User: The target is a bacterial DUF1737 domain-containing protein.

Target sequence: MDSTRYPRYRVLTGPDDAAFCERVSEALELGYELHAGPALTTKDGLGYVAQAVVWPDGEPPLRP

Starting minibinder: SLAAVLDHFADKMIEKAGVSGSKEELEIMTKVMKDVMVEVMDILEKKAKEEGKPGMIDEDLFDEQEDDIKDVFDKGKAEFEEIKAAKNQ

This is the structural model for those sequences.
């Protein structure tokens, strides 16, 4: 397993579904904060989302 | 999975465009990302169909098509810089 830290910031992307909400929730539980509002789009009638998350202060935790 | 591919693309886009962790730049890139991820999905869907595997999109397919996706990276970087420049008048 890598001993590298989680990134200080990311833009999470994916289908607009429950799994995406879980990924956002996991980031919040680690200590990330949402940054700006989500950006939403559609493709072939399906929703897709981009959401920035940022580590607010200090260093992110090490990857397990 | 498609979600893993889109995360991979997003991470590379941030790296190639040199996006900082600033509030303004992350907001701009988020808006850019919603546009360019549709284009990446279109490319990968076409390539999957050409290989006889429609709908089978993963990181291996993405890595095989990175040269073909280069134009999308260039477009995303240009859009990011255009919006950033407009805000920093």
């Amino acid at each position: 397993m890598d001993s590298t830290r989680y990134p200080r910031y990311r833009v999470l992307t994916g289908p607009d579904d429950a799994a995406f909400c879980e990924r956002v929730s996991e980031a919040l539980e680690l200590g990330y904060e949402l940054h700006a509002g989500p950006a939403l789009t559609t493709k072939d009638g399906l929703g897709y989302v981009a959401q920035a998350v940022v580590w607010p202060d200090g260093e992110p935790p090490l990857r397990p | 999975s498609l979600a893993a591919v889109l995360d991979h693309f997003a991470d590379k886009m941030i790296e190639k465009a040199g996006v900082s962790g600033s509030k303004e730049e992350l907001e701009i890139m988020t808006k850019v990302m919603k546009d360019v991820m549709v284009e990446v999905m279109d490319i990968l869907e076409k390539k999957a169909k050409e290989e006889g595997k429609p709908g089978m999109i993963d990181e291996d397919l993405f890595d095989e098509q990175e040269d073909d996706i280069k134009d999308v990276f260039d477009k995303g970087k240009a859009e990011f810089e255009e919006i950033k420049a407009a805000k920093n008048q």

All structures and binding outcomes discussed here come from computational prediction, not measurement.

Rate the binder replacements D7→E + G21→N + E45→P as positive, negative, or null for affinity.

Model: Negative, according to the prediction. In the starting binder, D7 forms a salt bridge with target R23, E45 forms one with target K43, and loop residue G21 only grazes the target. The variant has no reliable bound pose. Proline removes the charge at 45 and may distort helix 2, but the three effects cannot be separated. The start remains the working design.

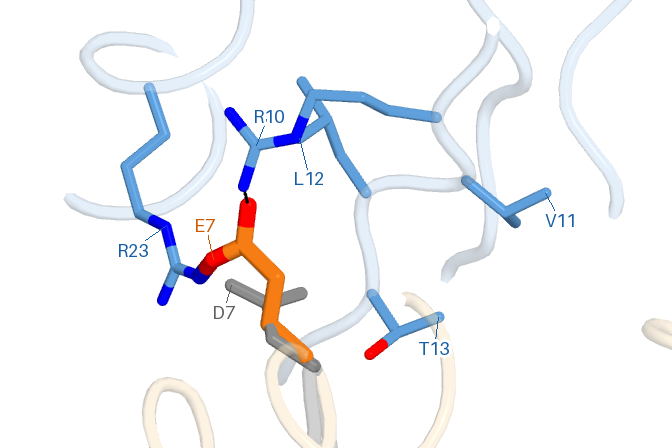
D7→E is shown with the old side chain in gray, the new one in orange, and target residues including R10, T13 and R23 in blue. Dashes in these pictures mark polar contacts in a single prediction; the description keeps to bonds found in a majority of the models.

User: What is the net effect on binding when the working design takes L6→K?

Model: A large predicted loss, so L6 stays. This helix 1 leucine rests against target T13 and G14 and makes a backbone hydrogen bond to T13. With lysine, the binder cannot be placed confidently, perhaps because a charge is costly to bury against that uncharged stretch of strand.

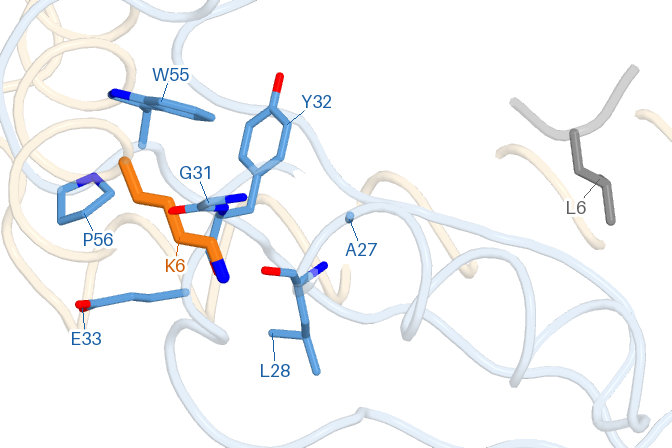
L6→K is overlaid on the earlier design's pose, with target L28, Y32 and W55 among the residues drawn.

User: Is the D42→P variant likely to gain or lose affinity?

Model: It is predicted to lose a great deal, and is dropped. Binder D42 forms a salt bridge with target K43, and no dependable pose emerges after the replacement. Proline cannot make that pairing and lacks the amide hydrogen a helix relies on, so both charge and backbone may contribute.

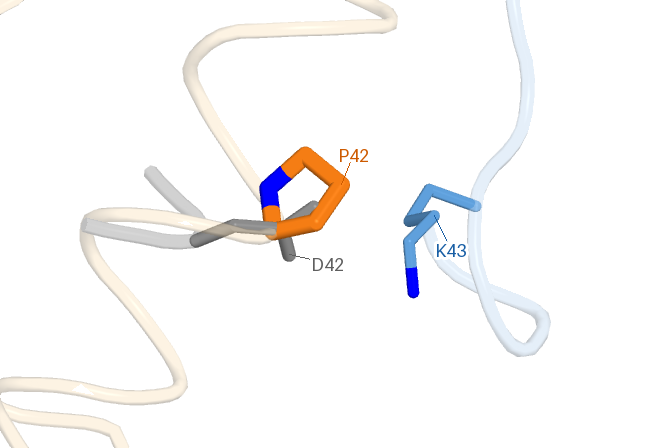
D42→P is shown beside target K43.

User: How would L6→Y change the interaction with the target?

Model: It is expected to strengthen it. Binder Y6 keeps leucine's backbone hydrogen bond and its contacts with target T13 and G14, and also reaches P15. Aromatic rings often sit well against proline, which may explain the gain. Elsewhere, binder A3, F9 and K34 pick up target R23, T13 and L40 respectively, while a few other contacts lapse. This becomes the working design.

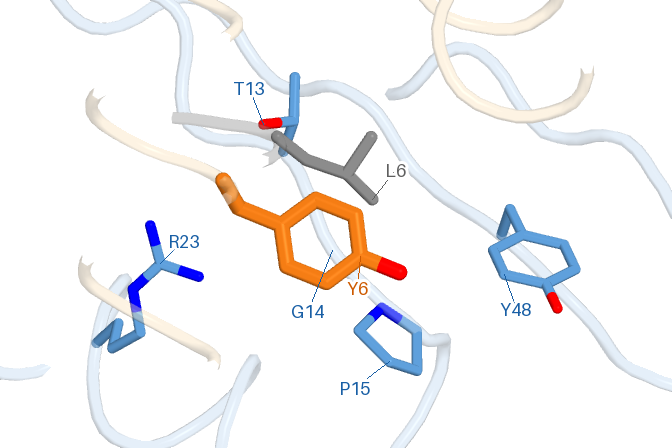
L6→Y is shown with target T13, G14, P15, R23 and Y48.

User: Rate F9→M + M37→T + V38→P as positive, negative, or null.

Model: Positive in the prediction, and all three are carried forward. In helix 2, binder M37 lies against target T13, G14, Y48 and V49; the smaller T37 keeps Y48 and hydrogen bonds to T13. Binder P38 touches target K43 and Y48 as valine does. Meanwhile, binder M9 gives up phenylalanine's contact with target T13, and binder Y6 loses its backbone hydrogen bond. The new bond between threonines is a plausible benefit, but no replacement can be credited alone.

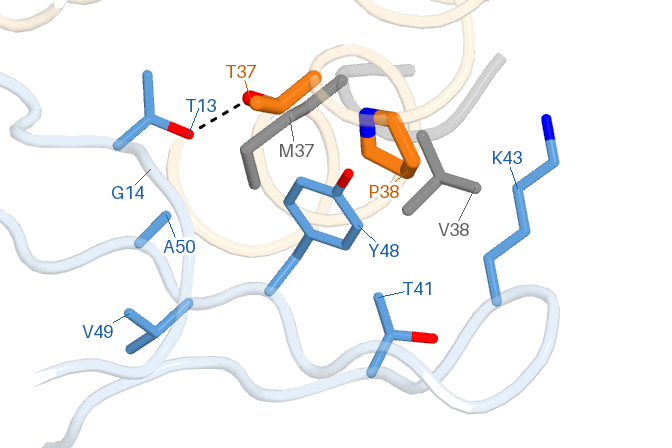
M37→T + V38→P is shown with target residues including T13, K43 and Y48.

User: What is the net effect of K23→N + E39→P + D42→E?

Model: A net loss in predicted binding, so none is kept. Binder N23 retains lysine's backbone hydrogen bond and packing with target H35, binder E42 preserves the salt bridge to target K43, and position 39 stays marginal. The contacts do not explain the loss, though another proline beside P38 might strain helix 2.

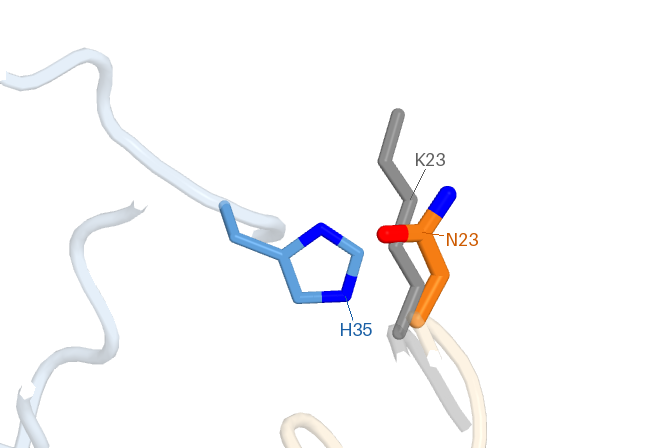
K23→N is shown beside target H35.

User: Assess whether L26→I + E27→A is likely to gain or lose affinity.

Model: Likely to gain, as modelled, and both join the working design. Binder L26 touches target Y9, whereas I26 touches both Y9 and H35. Binder E27 leans on target A36, which A27 only brushes, and binder V19 loses its backbone hydrogen bond to target Y9. Isoleucine may fit the two rings better, although removing the glutamate could also matter.

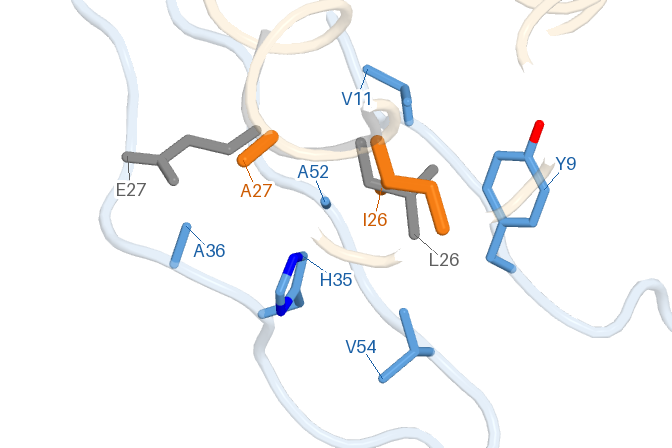
L26→I + E27→A is shown with target residues including Y9, H35 and A36.

User: How would T30→L + P38→E change the interaction?

Model: It is predicted to weaken it sharply, so the working design stands. Binder T30 sits against target V11, A50 and Q51, and binder P38 against target K43 and Y48. The variant yields no trustworthy pose. Leucine may crowd the strands, or glutamate may suit the tyrosine ring poorly.

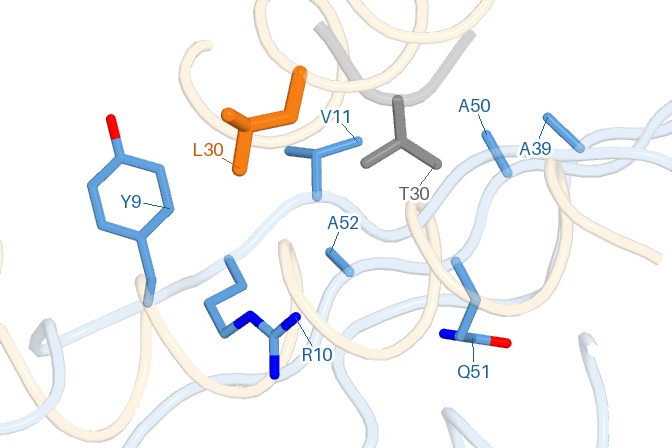
T30→L is overlaid on the earlier design's pose, with target residues including V11, A50 and Q51.

User: Is A17→F + T30→A positive, negative, or null for affinity?

Model: Strongly negative in the prediction, and neither is kept. Binder A17 has no consistent target contact, and the variant's placement is uncertain. Alanine at 30 may be too short to maintain threonine's packing with target V11, A50 and Q51, while a bulky F17 could disturb the binder's own fold.

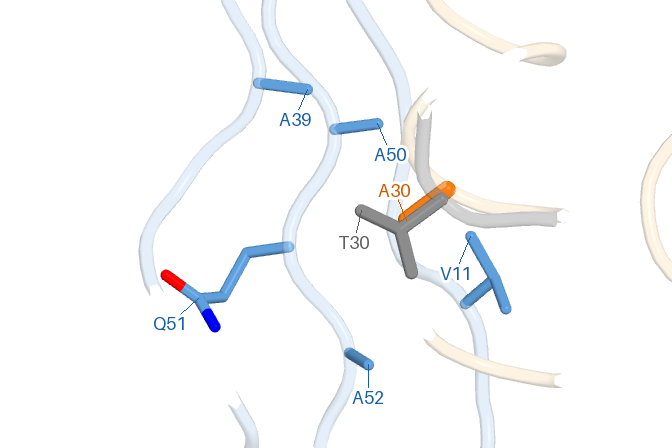
T30→A is overlaid on the earlier design's pose, with target V11, A39, A50, Q51 and A52.

User: What is the net effect on binding of E66→M?

Model: A large computed loss, so E66 stays. This residue lies in binder helix 3 and makes no lasting contact with the target, yet the variant has no convincing pose. Interface contacts offer no explanation; an effect on the binder's fold is possible.

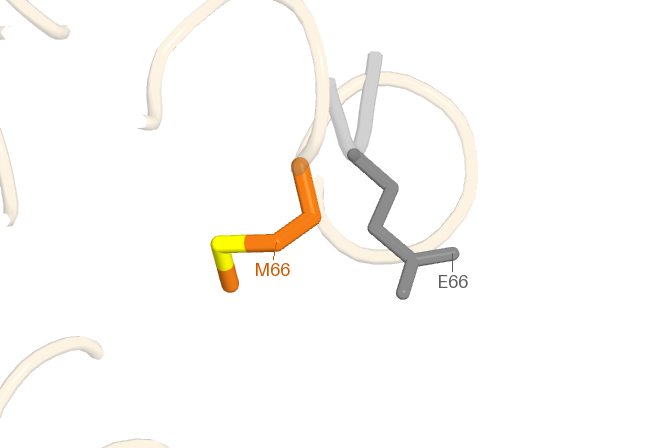
E66→M is overlaid on the earlier design's pose, with no target residue near enough to draw.

User: Is K34→H likely to gain or lose affinity?

Model: It is expected to lose heavily, and is set aside. Lysine and histidine at this helix 2 position both touch target A39, L40 and T41, so the contacts do not account for the drop. Lysine's long, flexible chain may follow the strand better than a rigid ring does.

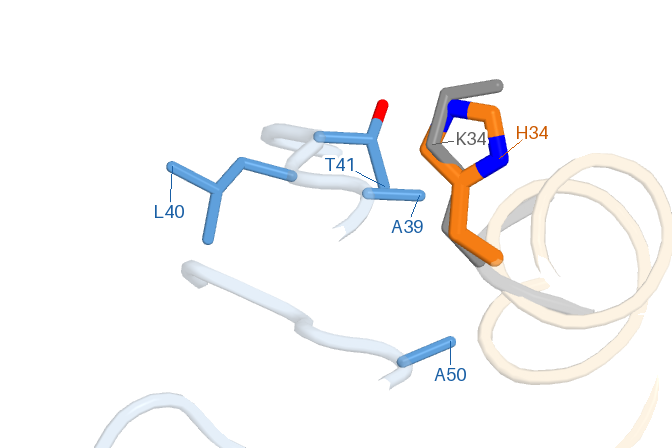
K34→H is shown with target A39, L40, T41 and A50.

User: How would A10→I change the interaction?

Model: It would weaken it greatly, by the prediction, so A10 stays. Binder A10 only skims target V11 and T13, while I10 presses against both. Binder T37 also gains packing with target T13, but binder I14 loses target V11 and binder M33 loses target T13. The larger side chain seems to win its contacts at its neighbours' expense.

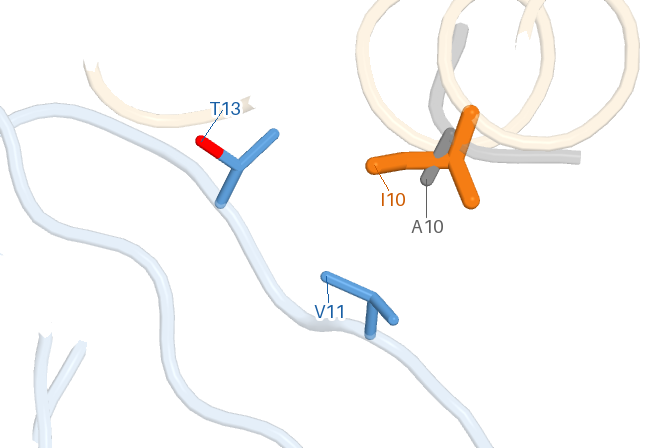
A10→I is shown with target V11 and T13.

User: Rate T37→I as positive, negative, or null.

Model: Strongly negative, as computed, and T37 is retained. Binder T37 hydrogen bonds to target T13 and rests on Y48, whereas I37 holds no stable contact. The pose shifts, separating binder I26 from target H35 and binder D42 from target K43. Both side chains branch near the backbone, so threonine's hydroxyl or its smaller size probably makes the difference in this design.

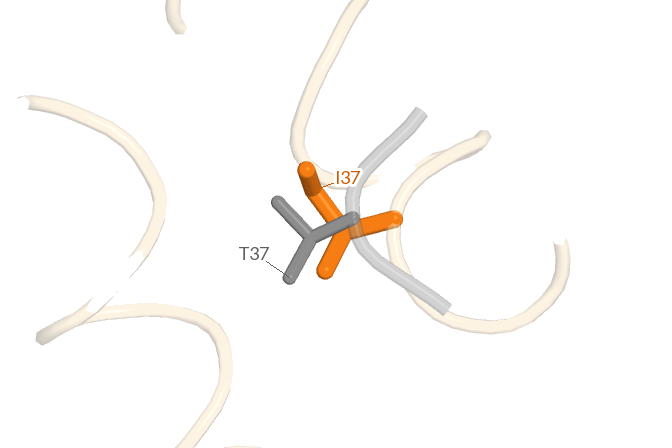
T37→I is shown with the old binder overlaid on the new pose and no target residue near enough to draw.

User: What is the net effect of D7→Y + E39→Y?

Model: A large net loss in modelled binding, leaving the working design unchanged. There, binder D7 forms salt bridges with target R10 and R23, while binder E39 hardly reaches target K43. The variant cannot be placed reliably. Removing the charge that pairs with both arginines is a likely cause, though E39→Y may contribute.

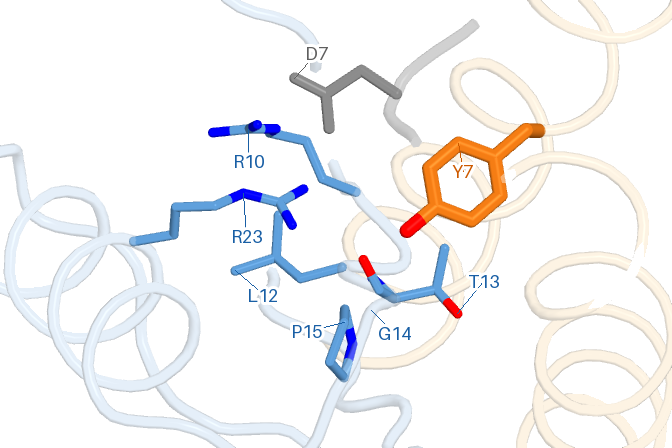
D7→Y is overlaid on the earlier design's pose, with target residues including R10, T13 and R23.

User: Assess whether A27→G + T30→I is likely to gain or lose affinity.

Model: Likely to lose, the prediction says, so neither is adopted. Binder I30 keeps target A50 but trades V11 and Q51 for A39 and A52, while binder M29 picks up target V11. Binder G27 loses alanine's faint contact with target A36. Either the altered packing or glycine's weak preference for helices could be responsible.

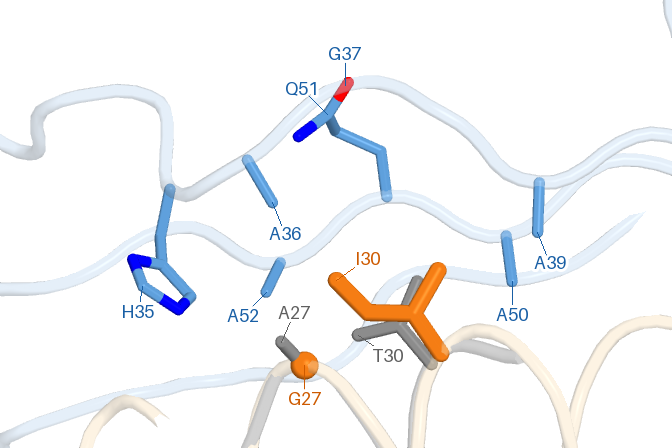
A27→G + T30→I is shown with target residues including H35, A39, A50 and A52.

User: How would A3→M + I14→L change the interaction?

Model: It is expected to weaken it, and the pair is dropped. Binder A3 sits against target R23, whereas the longer M3 only grazes target A19 and R23. Binder L14 touches target Y9 and V11 just as isoleucine does. Looser packing at 3 or a subtle change of shape at 14 may explain the result.

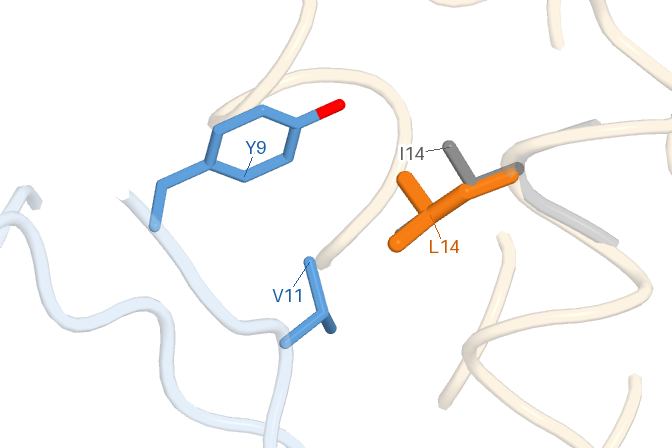
I14→L is shown with target Y9 and V11.

User: Rate A10→W + D35→L as positive, negative, or null.

Model: Strongly negative in the prediction, so neither is kept. Binder A10 lightly touches target V11 and T13, and binder D35 lightly touches target T41. No credible pose emerges for the variant. Tryptophan probably overfills the space at 10, in line with A10→I, but a cost from D35→L cannot be excluded.

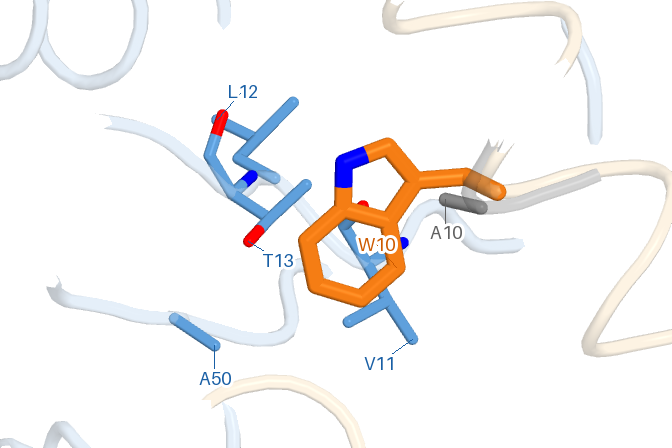
A10→W is overlaid on the earlier design's pose, with target V11, L12, T13 and A50.

User: Which design is best overall, and what does this target want from a binder?

Model: The best carries L6→Y + F9→M + L26→I + E27→A + M37→T + V38→P. It is predicted to bind far better than the start, with a confidently modelled interface.

Final sequence: SLAAVYDHMADKMIEKAGVSGSKEEIAIMTKVMKDVTPEVMDILEKKAKEEGKPGMIDEDLFDEQEDDIKDVFDKGKAEFEEIKAAKNQ

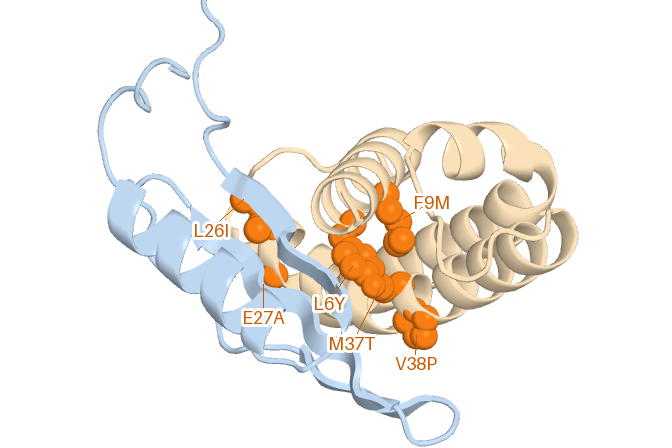
The final complex is shown with the target in pale blue, the binder in pale orange, and side chains that differ from the start as orange spheres.

The predictions favor two binder helices lying against the target's strands. On helix 1, they favor an aromatic Y6 over target T13, G14 and P15, an acidic D7 pairing with target R10 and R23, and a branched, hydrophobic I14 on target Y9 and V11. Small side chains suit binder position 10 and, less certainly, position 3.

On helix 2, they favor a long, flexible K34 along target A39, L40 and T41, and a small, hydroxyl-bearing T37 that hydrogen bonds to target T13. Nonpolar packing comes from binder I26 on target Y9 and H35, binder M33 on target V11 and T13, and binder P38 on target K43 and Y48. A compact binder T30 fits target V11, A50 and Q51. At either end, binder K23 makes a backbone hydrogen bond to target H35 and the acidic binder D42 pairs with target K43. The preferences at 7, 14, 23, 26, 30 and 38 rest on combined replacements, and M33 on its contacts alone.

The predictions disfavor lysine at binder position 6, bulk at 10, histidine at 34, isoleucine at 37 and proline at 42, even though proline is accommodated at 38. They also favor keeping binder E66, despite its lack of a steady contact with the target.